The target was the Antitoxin SocA-like Panacea domain-containing protein.

Target sequence: MINAVKTYSVFEVADWFLNKEAMQPKKLQKLVYYVQAWGNALLDTTIINNTNFEAWASGPISPEMRDKYFEYGSNDIELNDNLIIIENKKVSNLLNSVWVTYGDKDYIELEALSKSEYPWKQARGMLKEGERSSNVILNEDMKEFYTSIYMEG

Starting nanobody, numbered sequentially along the chain: DVQLVESGGGLVQPGGSLRLSCAASGRTSSLSFMGWFRQAPGKAREFVVAITGNGRTSDAVSLEGRFTISRDNAKNTVYLQINSLRPEDTAVYYCASYRVRGGVILVSDEFIDYWGQGTLVTVSS

The two are predicted to dock like this:
Amino acid sequence: MINAVKTYSVFEVADWFLNKEAMQPKKLQKLVYYVQAWGNALLDTTIINNTNFEAWASGPISPEMRDKYFEYGSNDIELNDNLIIIENKKVSNLLNSVWVTYGDKDYIELEALSKSEYPWKQARGMLKEGERSSNVILNEDMKEFYTSIYMEG
Amino acid sequence: DVQLVESGGGLVQPGGSLRLSCAASGRTSSLSFMGWFRQAPGKAREFVVAITGNGRTSDAVSLEGRFTISRDNAKNTVYLQINSLRPEDTAVYYCASYRVRGGVILVSDEFIDYWGQGTLVTVSS
């Protein structure tokens, strides 16, 4: 109860983005990753309470989202007509910030961007390109890296 | 150093439309993001819509696409088209801008560097 307004399921966050546009699961995965990442940096809070992002060869992936949307393959998940309202102002601002920053990028751009950044690279360690992994991307690594990007300006 | 001046507010009927303008002057070369916020009486200022320097836009989900931003780079001016006005759209509308930080665009008012004075939109009920 104390932090119920501050934390959300990965599916609530995903549905918020699906209010904005239909998109492939691959893109949606990256958008929800950036909510967790920037939430750690800007709000000092692990905003998404029911997943760990893993360092897959294709970038950061939530296994829970992969399981929910696997039947879509490369097809778009439909626009969600049920409007999702996030009443916590800080979290709403975070979601809008992620959307304004990343929402017009395609999956290829988001994959390349997330794979160029420290948290994913750190979790990959010495794995070869393309090698499969379920290594967890640490929330502390997200906080450290995205804070450093923001502070450098 | 940068000044933002809004215009176009006024009294309108429900279902009507308005076009707000925000002219930027001064050291505008450091600006790559412009946006609109609004503040209804007794409420916190909230994000409405933004446009980046390369013309990409985004809006708040709760506004259902009724708010459209556009930009005229030659005039250093952004526009907000508001359609299908409702009484709950009554608010002071603020133009906002900031310097880009770390490749992320922050739509929280504590990160905005420059605010306009605001222009009042009143939708009669």

All structures and effects described here came from computation, not from experiment.

The first mutant changed R to E at position 56 in CDR2 and G to A at position 103 in CDR3. The arginine had rested against the target's D104, and the glycine had grazed its T101. This mutant was expected to be a much weaker binder. No reliable complex emerged, though repulsion between the new glutamate and that aspartate may have contributed.

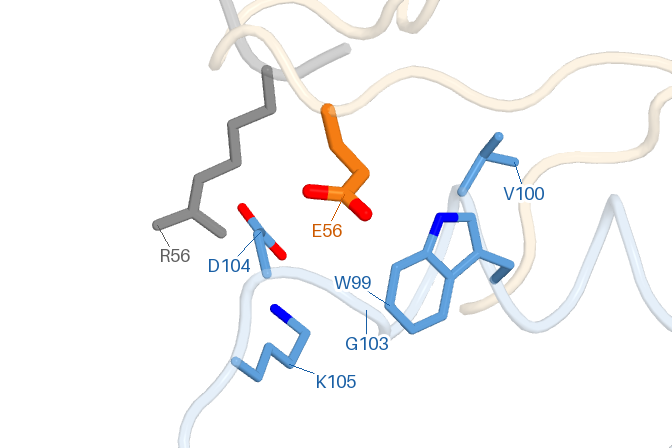
R to E at position 56 near target W99, V100 and D104, with the old side chain gray, the new one orange and the target's residues blue. Throughout, dashed lines are the polar contacts of just the one model drawn; only those that persist from model to model count as bonds in the text.

Next came F to W at position 33 in CDR1, which had brushed target V100, and V to Y at position 107 in CDR3. The valine had packed against target N93, N96 and S97, its backbone hydrogen-bonding to S97. Much weaker binding was expected. The model could not place the nanobody with confidence, perhaps because tyrosine was too large for the valine's site.

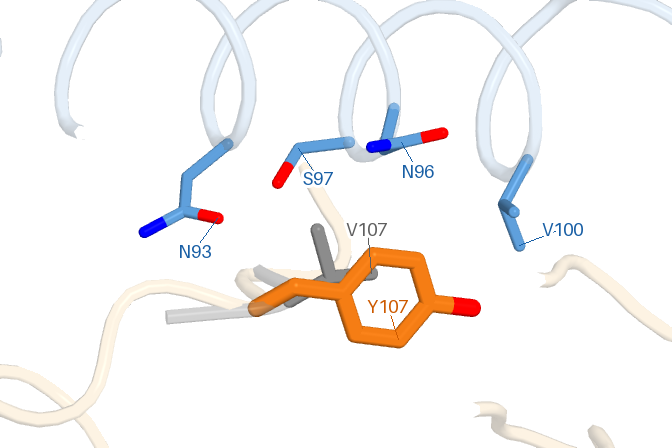
V to Y at position 107, with target N93, N96 and S97.

Two CDR3 mutations followed, I to L at position 105 and S to L at position 108. The isoleucine had lain on target V100 with a backbone hydrogen bond to T101, and the serine had hydrogen-bonded to target N93. The pair was expected to give a far weaker binder. Binder L105 kept the old contacts, while L108 reached target L42 but lost the hydrogen bond. Either that loss or the altered branching at 105 could have been responsible.

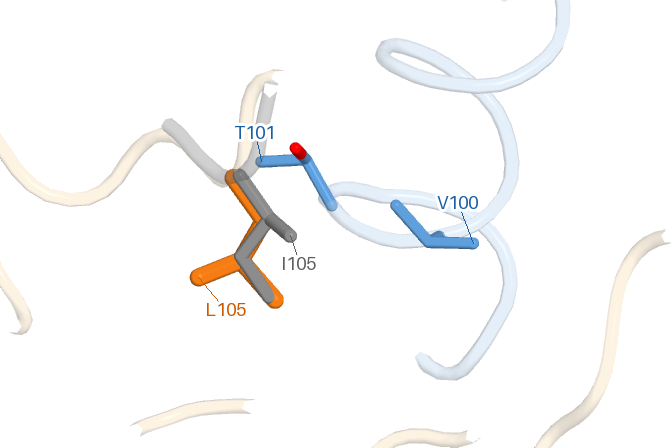
I to L at position 105, with target V100 and T101.

Another mutant combined R to L at position 101, a CDR3 residue lying on target Y150 and G153, with S to G at position 108, the partner of target N93. It was expected to be a weaker binder. Leucine preserved the packing but removed a charge near the end of the target chain, and glycine hardly reached N93. Their effects could not be separated.

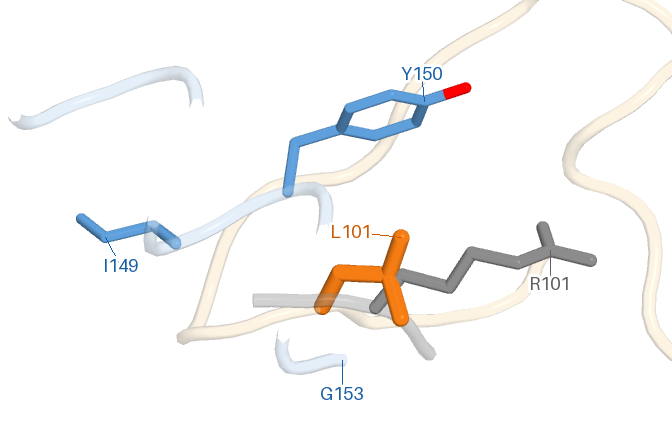
R to L at position 101, with target Y150 and G153.

Aromatic rings entered CDR3 with L to Y at position 106, which had packed on target Y150, and S to F at position 108, beside target N93. The prediction was for a weaker binder. The tyrosine added target W38 and L42, and the phenylalanine added target L43 and L94 while giving up the hydrogen bond. More hydrophobic contact evidently did not ensure a better fit.

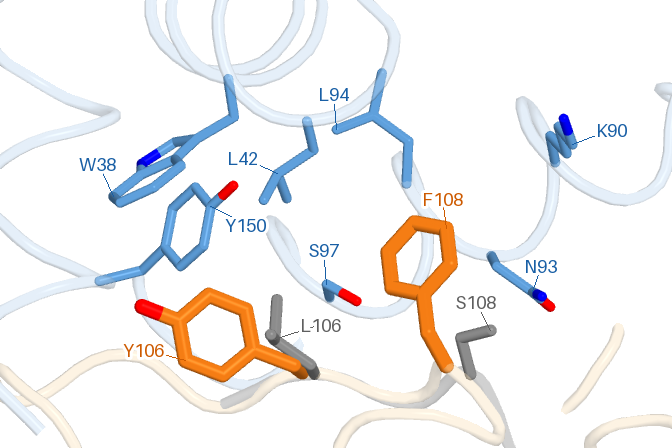
L to Y at position 106 and S to F at position 108, with target W38, L42, N93 and Y150.

V to Y at position 107, against target N93, N96 and S97, returned alongside F to L at position 33 and V to Y at position 100 in CDR3. The latter two sites had lightly touched target V100 and G153, respectively. A much weaker binder was expected, and no dependable pose was found. Suspicion fell on the bulky tyrosine at 107, although it was never tested alone.

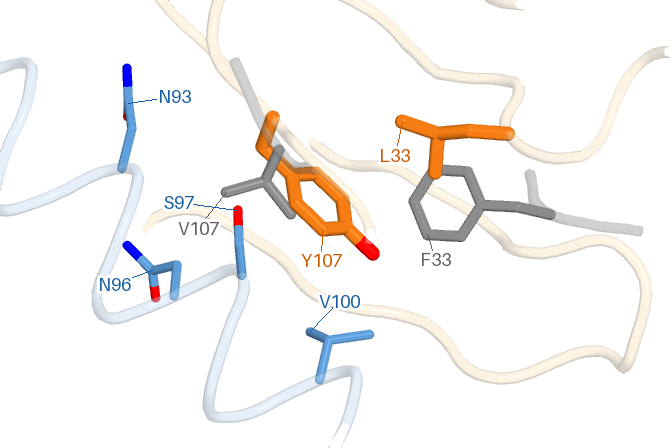
V to Y at position 107 and F to L at position 33, with target N96, S97 and V100.

The next mutant carried V to I at position 104, in CDR3 against target W38 and T101, and S to D at position 108, the hydrogen-bonding partner of target N93. It was expected to be a stronger binder and became the best design so far. Isoleucine extended the packing to target S97. Aspartate kept the hydrogen bond and formed a salt bridge with target K90, as did the binder's E110. Fuller packing and complementary charge may both have helped.

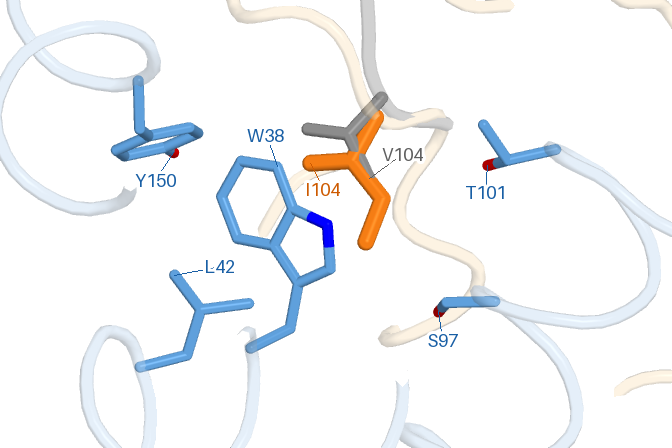
V to I at position 104, with target W38, S97 and T101.

On that background, S to W at position 58 in CDR2 joined G to L at position 102 in CDR3. The serine had hydrogen-bonded to target W99, and the glycine to target G153, backbone to backbone. This mutant was expected to bind far more weakly. Both bonds vanished, along with the hold of binder F47, D59 and V61 on target N96, K20 and W16. The tryptophan may have wedged this side of the interface open.

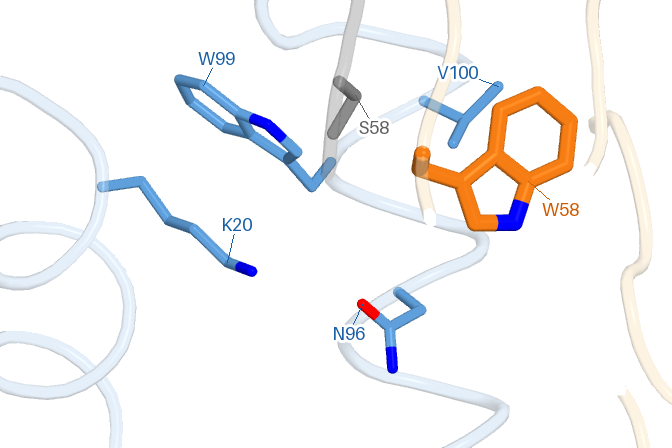
S to W at position 58, with target K20, N96, W99 and V100.

R to K at position 56, S to Y at position 58 and R to Y at position 101 replaced residues touching target D104, W99 and G153, respectively. Together they were expected to make a much weaker binder. Lysine stayed on target D104 and binder Y101 moved to target Y150, but Y58 lost the serine's hydrogen bond. Framework contacts with target W16 and N96 disappeared again, suggesting little room for a ring at 58.

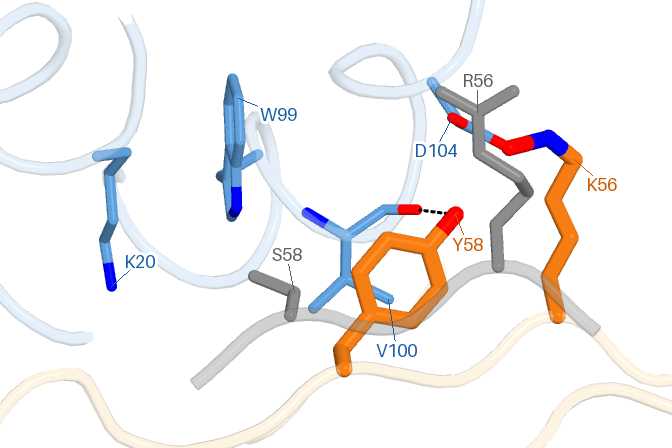
S to Y at position 58 and R to K at position 56, with target K20, W99 and D104.

A further mutant made N to T at position 54 in CDR2, D to G at position 108 and I to V at position 112 in CDR3. The asparagine had skimmed target D104, the aspartate had bonded to target K90 and N93, and the isoleucine had no lasting contact. Stronger binding was expected, making this the best design so far. Threonine hydrogen-bonded to target D104, while binder R56 gained a salt bridge with target E21, despite nearing the like charge of K27. These gains may have outweighed the bonds lost at 108.

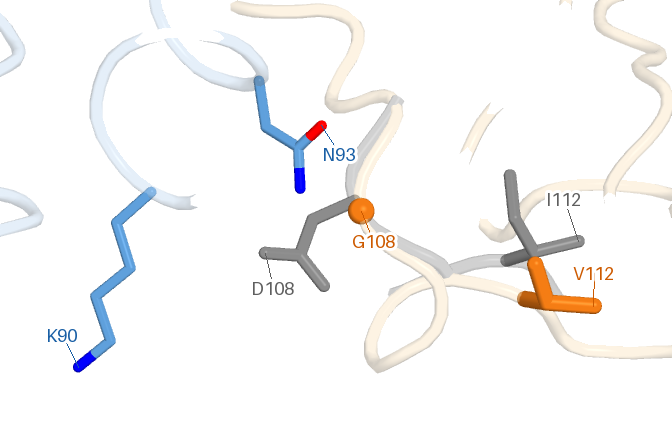
D to G at position 108 and I to V at position 112, with target K90 and N93.

By now the binder's S58 hydrogen-bonded to target K20 and N96, and its F111 in CDR3 just reached target Y150. With S to G at position 58 and F to Y at position 111, the mutant was expected to be a weaker binder. Tyrosine made the same faint contact, whereas glycine lost the hydrogen bonds, pointing to the missing serine hydroxyl as the likelier cause.

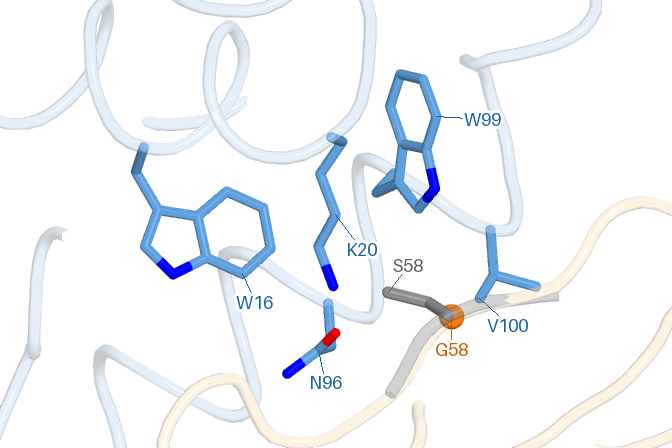
S to G at position 58, with target K20, N96 and W99.

S to V at position 58 altered the same hydrogen-bonding residue, this time with G to A at position 103, whose backbone had bonded to target Y102. The result was expected to be a far weaker binder. Valine packed on target N96 and V100, and alanine on target I149, but neither retained the hydrogen bonds. Position 58 seemed to need polarity as well as small size.

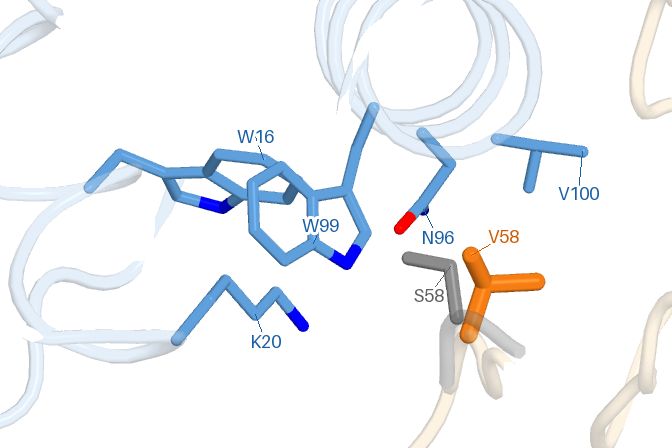
S to V at position 58, with target K20, N96 and V100.

G to S at position 102 and G to D at position 108 replaced glycines that had only brushed the target, the former around W38 and Y150 and the latter at N93. This mutant was expected to be a stronger binder and took over as the best design so far. Serine remained peripheral, while aspartate restored packing and hydrogen bonding to target N93, plausibly the main benefit. The binder's framework residue E64 also settled against target L83.

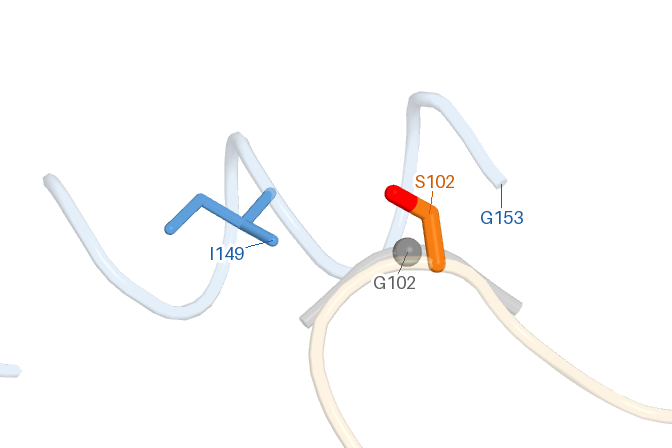
G to S at position 102, with target I149 and G153.

R to L at position 56 was then paired with V to N at position 107. The arginine had formed a salt bridge with target E21 and a hydrogen bond to the backbone of target G103. The valine had packed on target N93 and N96, its backbone bonded to S97. A weaker binder was expected. Leucine kept the arginine's packing without its polar bonds, and asparagine scarcely touched the target, so both probably cost something.

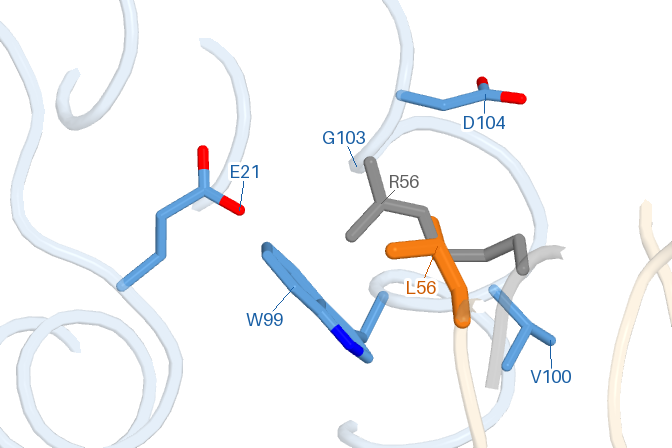
R to L at position 56, with target E21, W99, G103 and D104.

T to L at position 57 in CDR2 and I to L at position 105 changed residues whose backbones bonded to target W99 and T101, respectively. Much weaker binding was expected. Both bonds survived, and L105 added one to target S97, but binder S58 lost its bond to target K20. The local contacts explained little, although both mutations removed a β-branched side chain that might have steadied its loop.

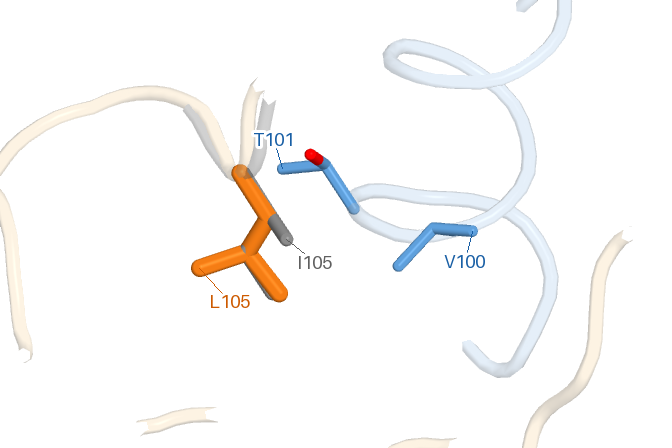
I to L at position 105, with target V100 and T101.

R to K at position 56, the partner of target E21 and G103, came next with D to L at position 108, the partner of target N93. This mutant was expected to be a much weaker binder. Lysine kept the salt bridge but not the bond to the target backbone, and leucine packed on N93 without hydrogen bonding. Positive charge alone apparently did not reproduce arginine's role.

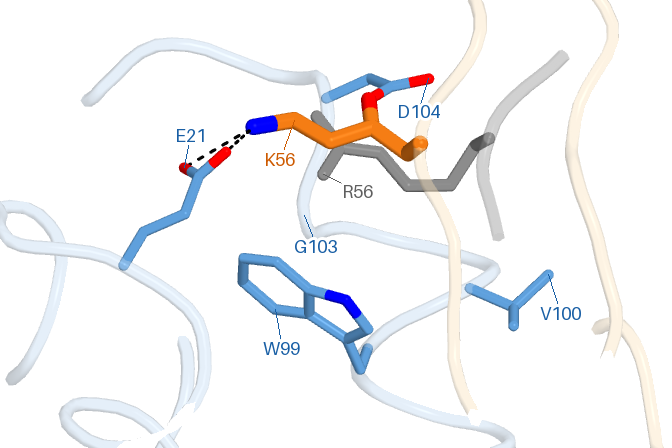
R to K at position 56, with target E21, V100 and G103.

Another mutant combined M to I at position 34 in CDR1, D to S at position 108 and E to D at position 110 in CDR3. The methionine had no stable target contact, the aspartate had hydrogen-bonded to target N93, and the glutamate had paired with target K90. The expectation was a far weaker binder. Both polar bonds disappeared, the shorter acid at 110 presumably falling short of the lysine. An internal effect of I34 was also possible.

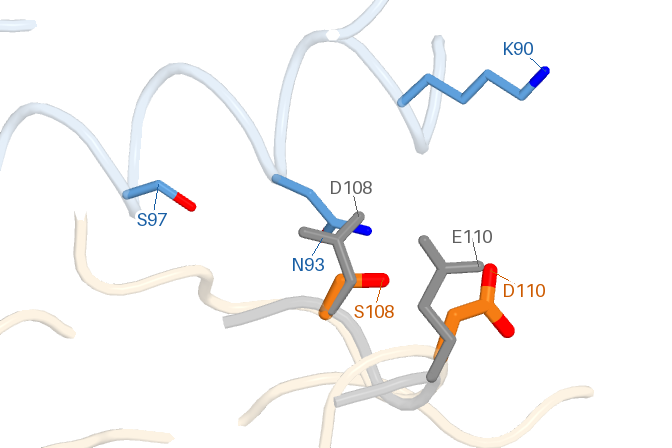
D to S at position 108 and E to D at position 110, with target K90 and N93.

G to S at position 53 in CDR2 and Y to E at position 98 in CDR3 changed residues that had no steady contact with the target. The mutant was expected to be a stronger binder and became the best design so far. Neither new residue engaged the target either. Elsewhere, binder T52 gained packing on target V100, and I104 and V107 on target S97, while other contacts lapsed. Any benefit was probably indirect, perhaps through loop shape.

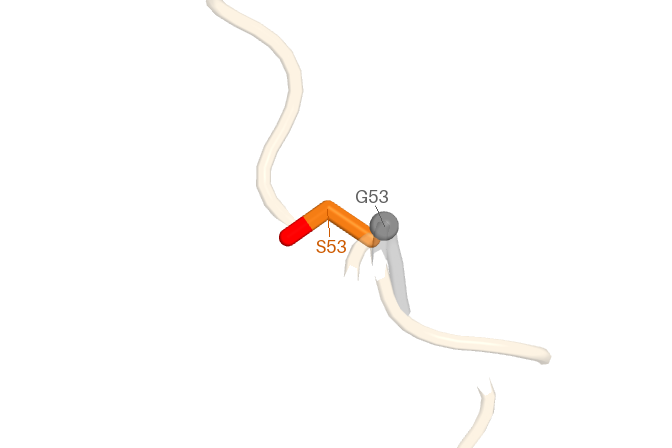
G to S at position 53, with no target residue close enough to be drawn.

That mutant was the best overall, with a confidently modelled interface, and was expected to be a much stronger binder than the starting nanobody. It carried S53, T54, E98, S102, I104, D108 and V112.

Final sequence: DVQLVESGGGLVQPGGSLRLSCAASGRTSSLSFMGWFRQAPGKAREFVVAITSTGRTSDAVSLEGRFTISRDNAKNTVYLQINSLRPEDTAVYYCASERVRSGIILVDDEFVDYWGQGTLVTVSS

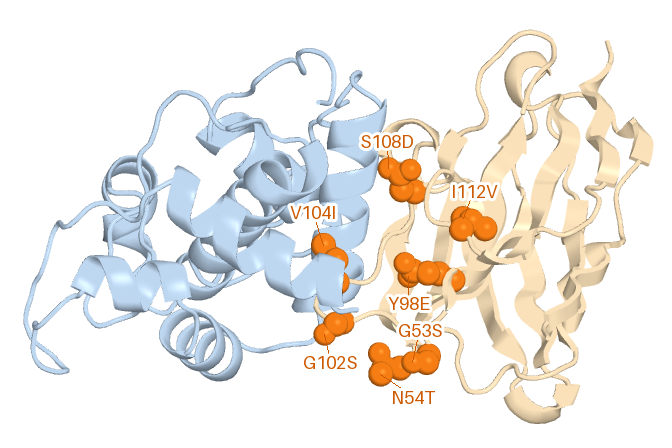
The whole final complex, with the target pale blue, the binder pale orange and side chains that differ from the start as orange spheres.

For this target, the predictions favored moderately sized aliphatic residues in CDR3. Binder I104, I105, L106 and V107 covered target W38, L42, N96, S97, V100, T101 and Y150, anchored by backbone hydrogen bonds from 105 and 107. Beside them, acidic residues at binder positions 108 to 110 matched target K89 and K90, with D108 also bonding to target N93.

In CDR2 the predictions favored threonine at 54 for target D104, arginine at 56 for target E21 and the G103 backbone, and a small, polar serine at 58 for target K20 and N96. The binder's D59 also paired with target K20, while framework F47 and V61 packed on target N96, W16 and L83.

They disfavored replacing binder R56 or S58, placing large hydrophobic residues at 108 or tyrosine at 107, and even the modest swaps to alanine at 103, leucine at 105 or aspartate at 110. Because every mutation came with others, these preferences remain inferences.